# Reading an antibody interface on a four-helix bundle

The starting design is an antibody Fv that sits against the helices and N-terminal loop of a bacterial four-helix bundle protein.

Target: MAAITRFEDILAWQKGRELTQLIYRCSRQDDFARDFALKDQIRRASISITSNIAEGFERDGNKEFVQFLSHAKASCGEVRSQLYVAYDERYLDEPEFEDLQNKCREISRLINGFINYLNKSDFRGRKYIRELREPYMVDSQIC

Starting design: VH: QVQLVQSGAEVKKPGASVKVSCKAFGYTSTSSWIHWVRQAPGQGLEWVGWISLDAGFKNYAQKFQGRVTMTRDTSISTAYMELSRLRSDDTAVYYCARVSDVIIAFLIWGQGTMVTVSS VL: DIQMTQSPSSVSASVGDRVTIACRASESFLIIINWYQQRPGKAPQLLIYADDKLQSGVPSRFSGSGSGTDFTLTINSLQPEDFATYYCQQVLITPVTFGGGTKLEIK

In silico complex, binder last:
Amino acid sequence: MAAITRFEDILAWQKGRELTQLIYRCSRQDDFARDFALKDQIRRASISITSNIAEGFERDGNKEFVQFLSHAKASCGEVRSQLYVAYDERYLDEPEFEDLQNKCREISRLINGFINYLNKSDFRGRKYIRELREPYMVDSQIC
Amino acid sequence: QVQLVQSGAEVKKPGASVKVSCKAFGYTSTSSWIHWVRQAPGQGLEWVGWISLDAGFKNYAQKFQGRVTMTRDTSISTAYMELSRLRSDDTAVYYCARVSDVIIAFLIWGQGTMVTVSS
Amino acid sequence: DIQMTQSPSSVSASVGDRVTIACRASESFLIIINWYQQRPGKAPQLLIYADDKLQSGVPSRFSGSGSGTDFTLTINSLQPEDFATYYCQQVLITPVTFGGGTKLEIK
């Protein structure tokens, strides 16, 4: 049983929700709104970040959760890549582009932290996490 | 240099409201979330909530739900925390703090705003 | 909610002493610990982030360690400026929670 009762309490999910709103806001404007292909792709990729975090949370087992978190990270990479297209087409100015790029990088770092934590505890699973005083950790981090 | 500058001390009566401001100076990158933390005299740190300056999203600690309202004015890079129906145990220093983009920690803190609630 | 328990609540020590402060999380899931120093009348200042990483400008006599639910802050040779209150914090899960604090007093 996990210590967290709701995926809404996960910082990475909260940050992903913010990014999705900003993506919808900018893709609703002017020429970006008329680029249906890019708009649809970037909106779907941004939604997939929070959807994968939520779905992974609802699954039983750390390995499944890590798989969904990896998909969320990949979706974050998709958004970050698609923002270059929006920038090259002049849908975003440089401050907007850099801000959204930095938000994607922050979310990716948070998801990585989450994955690294779950991998350190993978030996014991959720059953072991419920018990207090479980000092098992593998000190290996990827940031 | 990023700095957070808060409004001055407030003295209020029970039942009143207080609104504390937190103005950001310098570059405020993608991490535009402002967290609010309070500290009663001689006591520890207690998280109140956060607000996103860009999107205006908010998350309040359950203890403050229904009494706290966080708002922002992006044109002047300022976050606000309003606490209503004040009680004597709301007497505290109220800090705003910002999470770093690179590390996940409260790196930049405002100077604090003393709010005193007394009859 | 994730509760953070610090011990001791206070400690008396002399300049040059080694002090260890403990922080325990109520759960082991998604726990990354930051440590803050707070001098009287001042805002907290970050010392340690991500369990054991020293913030820029913080003296090397400070170190963090631990994993799972059990974390420690160590000060290896106390200096006069180290007499302050110390807080641990978890930050990845809302509500963000702090330990109750440890006041380090001069003996």

All structures and outcomes here are computed, with no experiment behind them. Binder residues carry H: (heavy) or L: (light), target residues have no prefix, and numbering is sequential along each chain.

H:W33, H:W50 and H:F57 cover the target helix around Q14 and E18, while H:D54 pairs with K103. L:F29 and L:L30 meet nonpolar and aromatic side chains, and CDR-L3 forms backbone hydrogen bonds with D9 and L11. Each trial alters the parent sequence, meaning the best design so far.

## Trial 1: L:F29Y

Is L:F29Y an improvement over the parent sequence?

Result: No, it is a predicted step backward. In CDR-L1, phenylalanine rests against I4 and F65, whereas tyrosine only grazes F65. The added hydroxyl probably suits this greasy patch poorly.

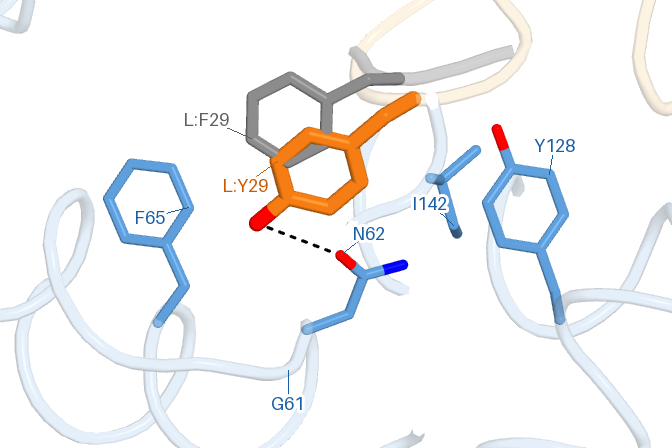
L:F29Y near F65, with the old side chain gray, the new one orange and target residues blue. These views use one predicted model apiece and draw its polar contacts as dashes; the text counts only contacts that most of the models share.

## Trial 2: L:S28L and L:F29L

What should we expect from L:S28L with L:F29L?

Result: Binding is likely comparable to the parent's. L:L28 loses the backbone hydrogen bond to Y117, and L:L29 keeps I4 but releases F65. The binder shifts, and a new backbone hydrogen bond from H:V102 to R109 may compensate.

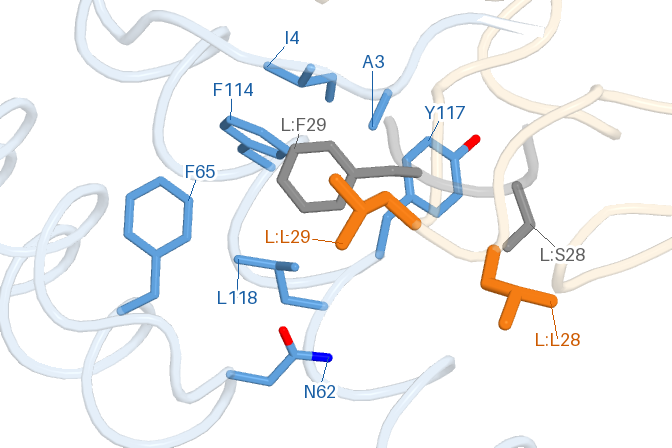
L:S28L and L:F29L with I4, F65 and Y117.

## Trial 3: H:S32H

What does H:S32H do to affinity?

Result: Nothing meaningful is predicted. This CDR-H1 serine only brushes E18 and K103, and histidine finds no lasting contact, so little seems to be at stake.

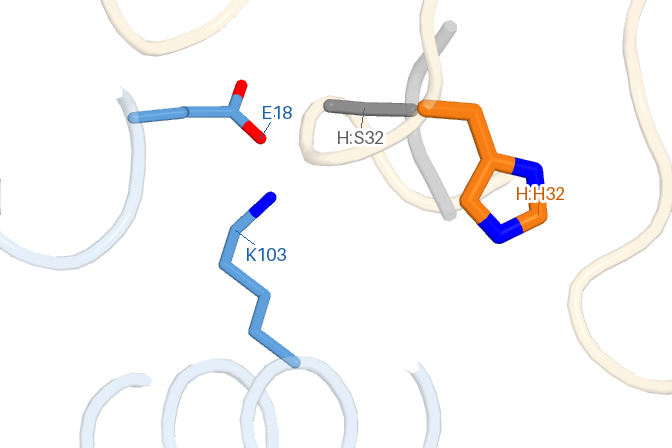
H:S32H with E18 and K103.

## Trial 4: H:A55S and L:L92M

Do H:A55S and L:L92M cost us any binding?

Result: No, predicted binding improves greatly, and both changes enter the parent sequence. In CDR-H2, serine keeps alanine's contact with E18, adds a hydrogen bond to it and reaches L22. In CDR-L3, methionine preserves the backbone bond with L11 while its longer, flexible side chain meets L110 and F114. The binder also shifts, and neither change can be credited alone.

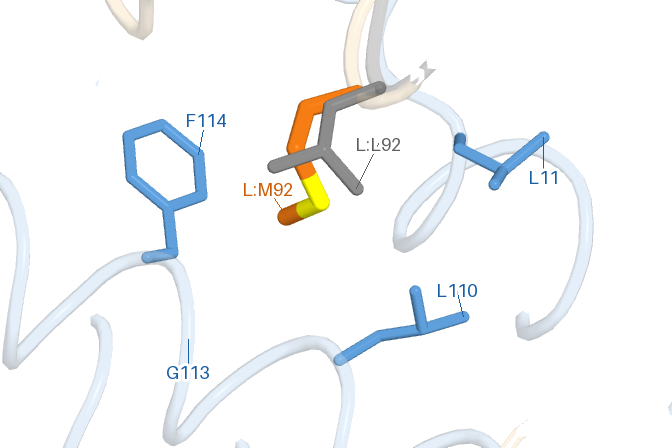
L:L92M with L11, L110 and F114.

## Trial 5: H:N59Q and L:L30T

Do H:N59Q and L:L30T improve on the parent sequence?

Result: No, the prediction is a large step backward. Either amide at H:59 hydrogen-bonds to Q14. L:L30, however, lies against I10, F114 and Y117 and bonds to Y117 through its backbone, while threonine merely skims Y117. The binder moves, and L:F29 loses F57 and F65. Lost hydrophobic packing is a plausible cause, though the changes are not separated.

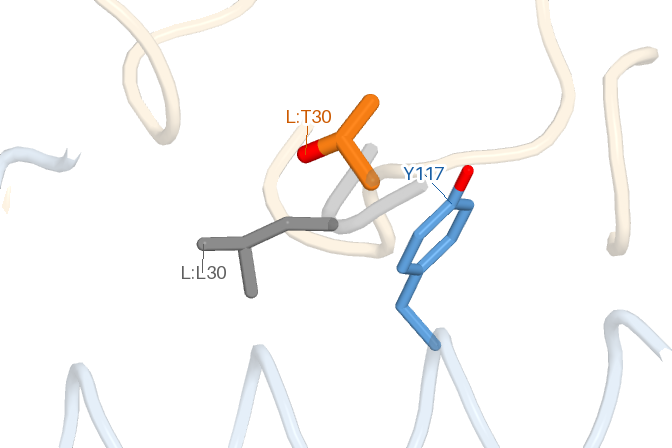
L:L30T with Y117.

## Trial 6: H:W33D and H:D54S

What is the expected outcome of H:W33D with H:D54S?

Result: Binding is likely improved, and both changes carry forward. In CDR-H1, aspartate trades tryptophan's broad packing and E18 hydrogen bond for a salt bridge with K15, despite the nearby acids E18 and E106. In CDR-H2, serine gives up the K103 salt bridge but hydrogen-bonds to both K103 and D99, presumably relieving repulsion from D99. H:W50 now also covers L11 and K15. Either change, or both, could drive the gain.

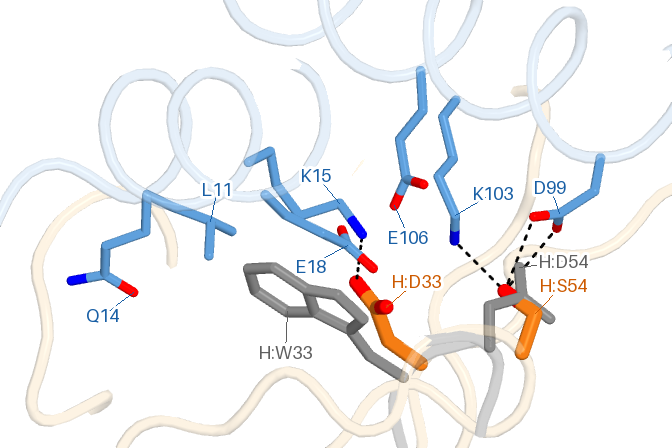
H:W33D and H:D54S with K15, E18, D99 and K103.

## Trial 7: H:S31T

How does H:S31T affect affinity?

Result: Predicted affinity holds steady. Serine has no stable partner, and threonine only just reaches D99 and N102, as befits a position on the rim.

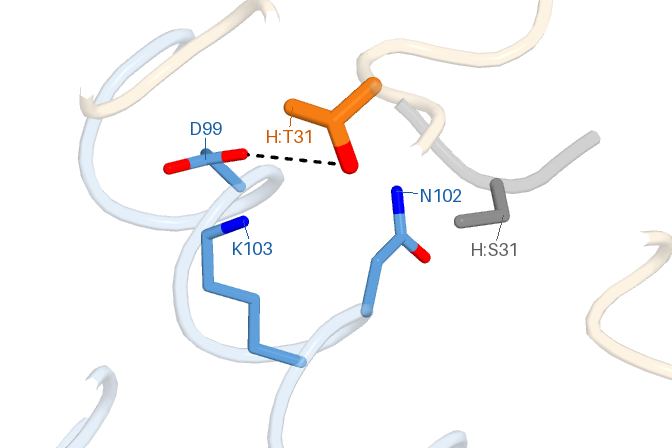
H:S31T with D99, N102 and K103.

## Trial 8: H:F57P and L:I32W

Is there a binding cost to H:F57P with L:I32W?

Result: Yes, a large predicted loss. Proline abandons the ring's contacts with R17, E18 and Q21 and may distort CDR-H2. Tryptophan keeps isoleucine's contact with Y117 and adds G113, and the binder repositions. The missing phenylalanine is the likelier cause, but this pair cannot prove it.

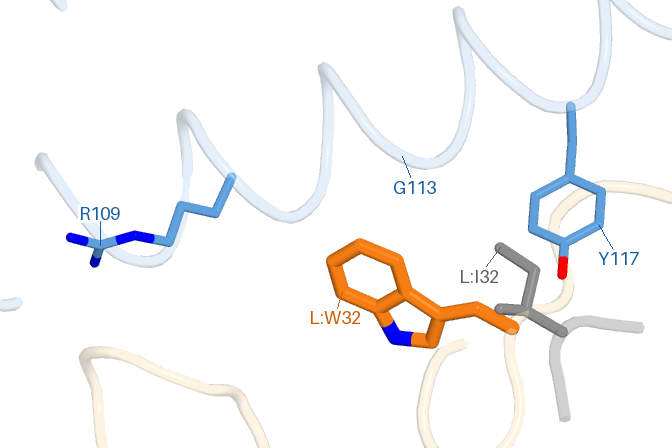
L:I32W with R109, G113 and Y117.

## Trial 9: L:I32Y

Does L:I32Y outperform the parent sequence?

Result: No, it is predicted to be on par. Tyrosine touches Y117 more lightly than isoleucine does. Elsewhere, H:D101 gains a salt bridge with R109 but approaches the like-charged E106, so gains and losses may cancel.

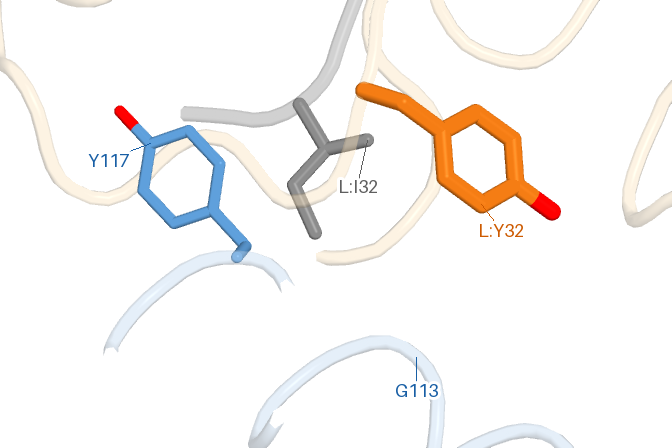
L:I32Y with G113 and Y117.

## Trial 10: H:D33I

What should we expect of H:D33I?

Result: Binding is likely impaired. Isoleucine still leans on K15 but cannot form aspartate's salt bridge. That charge pair appears to be worth more than relief from the neighbouring E18 and E106.

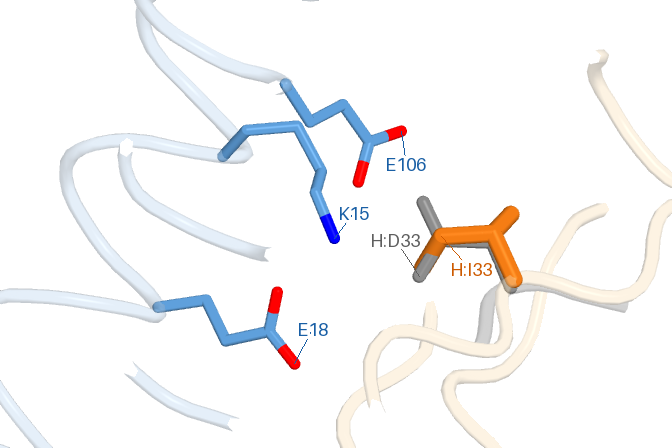
H:D33I with K15, E18 and E106.

## Trial 11: L:S28I

What does L:S28I do to affinity?

Result: Modelled affinity stays about the same. The hydrogen bond to Y117 comes from the backbone and survives the swap. Added contact with Y128 brings no evident benefit.

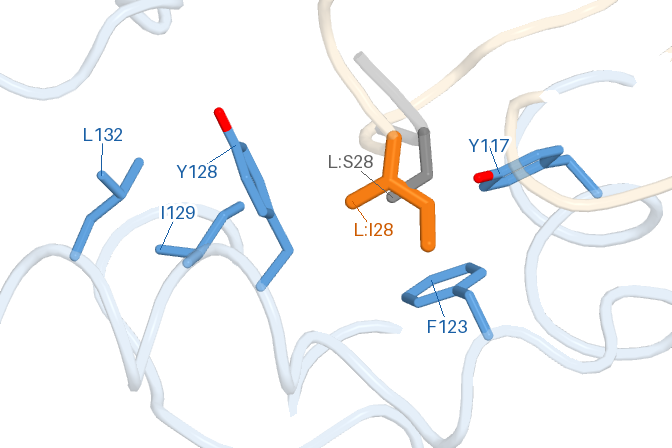
L:S28I with Y117 and Y128.

## Trial 12: H:D101Y

Does H:D101Y cost us anything?

Result: No, it gains predicted binding and joins the parent sequence. This CDR-H3 position loses its backbone hydrogen bond to R109, but tyrosine settles against K15, E106 and L110. A large, neutral ring probably covers this mixed charged and nonpolar surface better than a short acid.

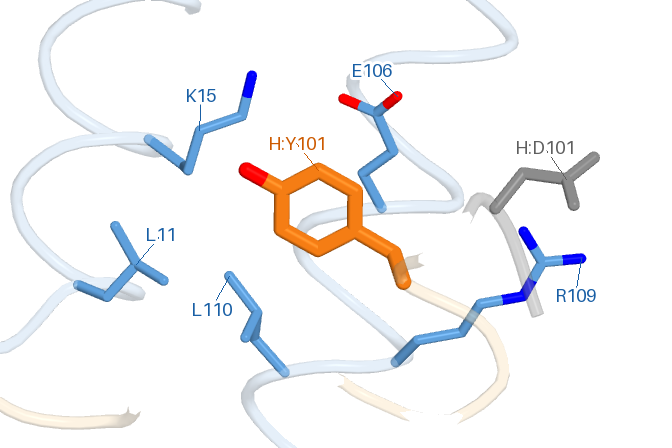
H:D101Y with K15, E106, R109 and L110.

## Trial 13: L:E27V

Is L:E27V an improvement over the parent sequence?

Result: No, the two are level in the prediction. Glutamate lies against A3 and hydrogen-bonds to its backbone, while valine hardly reaches it. This contact near the target's N-terminus seems dispensable.

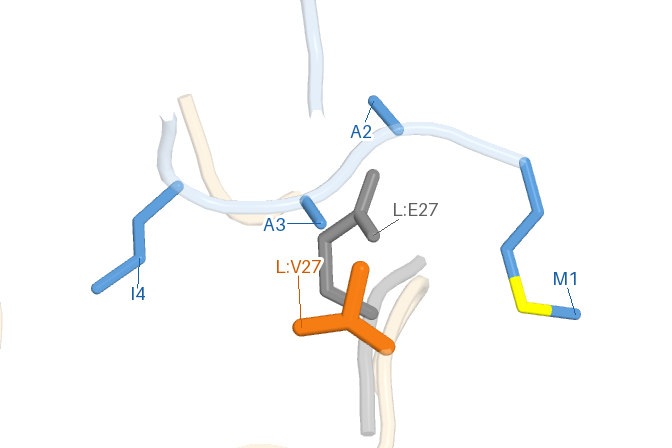
L:E27V with A2, A3 and I4.

## Trial 14: H:D33E and L:I32L

How should H:D33E with L:I32L fare against the parent sequence?

Result: Binding is expected to weaken. Glutamate retains the K15 salt bridge, but leucine loses isoleucine's packing against Y117, and L:L30 loses its own too. A looser fit around Y117 may be responsible, although the longer acid could also contribute.

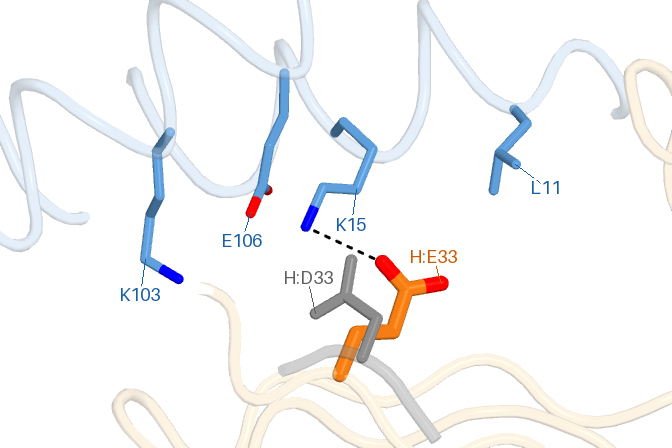
H:D33E with K15 and E106.

## The resulting design

The best design comes from trial 12 and carries H:W33D, H:D54S, H:A55S, H:D101Y and L:L92M. Its interface is confidently modelled, and its predicted binding is far better than the starting design's.

Final sequence: VH: QVQLVQSGAEVKKPGASVKVSCKAFGYTSTSSDIHWVRQAPGQGLEWVGWISLSSGFKNYAQKFQGRVTMTRDTSISTAYMELSRLRSDDTAVYYCARVSYVIIAFLIWGQGTMVTVSS VL: DIQMTQSPSSVSASVGDRVTIACRASESFLIIINWYQQRPGKAPQLLIYADDKLQSGVPSRFSGSGSGTDFTLTINSLQPEDFATYYCQQVMITPVTFGGGTKLEIK

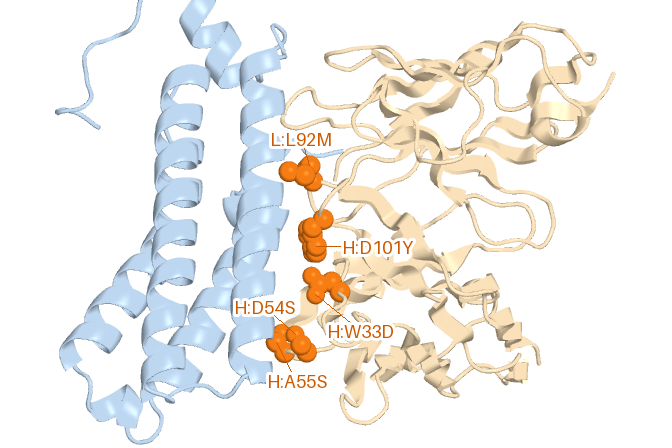
The final complex, with the target pale blue, the binder pale orange and side chains that differ from the start as orange spheres.

## What does this target want?

On the charged helical surface, the predictions favor aspartate at H:33 facing K15, and small hydrogen-bonding serines at H:52, H:54 and H:55 around E18, D99 and K103. Aromatic rings at H:50, H:57 and H:101 supply the surrounding packing.

On the nonpolar surface around I10, F65, L110, F114 and Y117, they favor phenylalanine at L:29, leucine at L:30 and methionine at L:92, with CDR-L3 keeping its backbone bonds to D9 and L11. Several of these preferences rest on paired changes or on contacts alone.

The predictions argue against tyrosine at L:29 and isoleucine at H:33 and, from paired trials, against threonine at L:30 and proline at H:57. The changes tried at H:31, H:32, L:27 and L:28 make little predicted difference.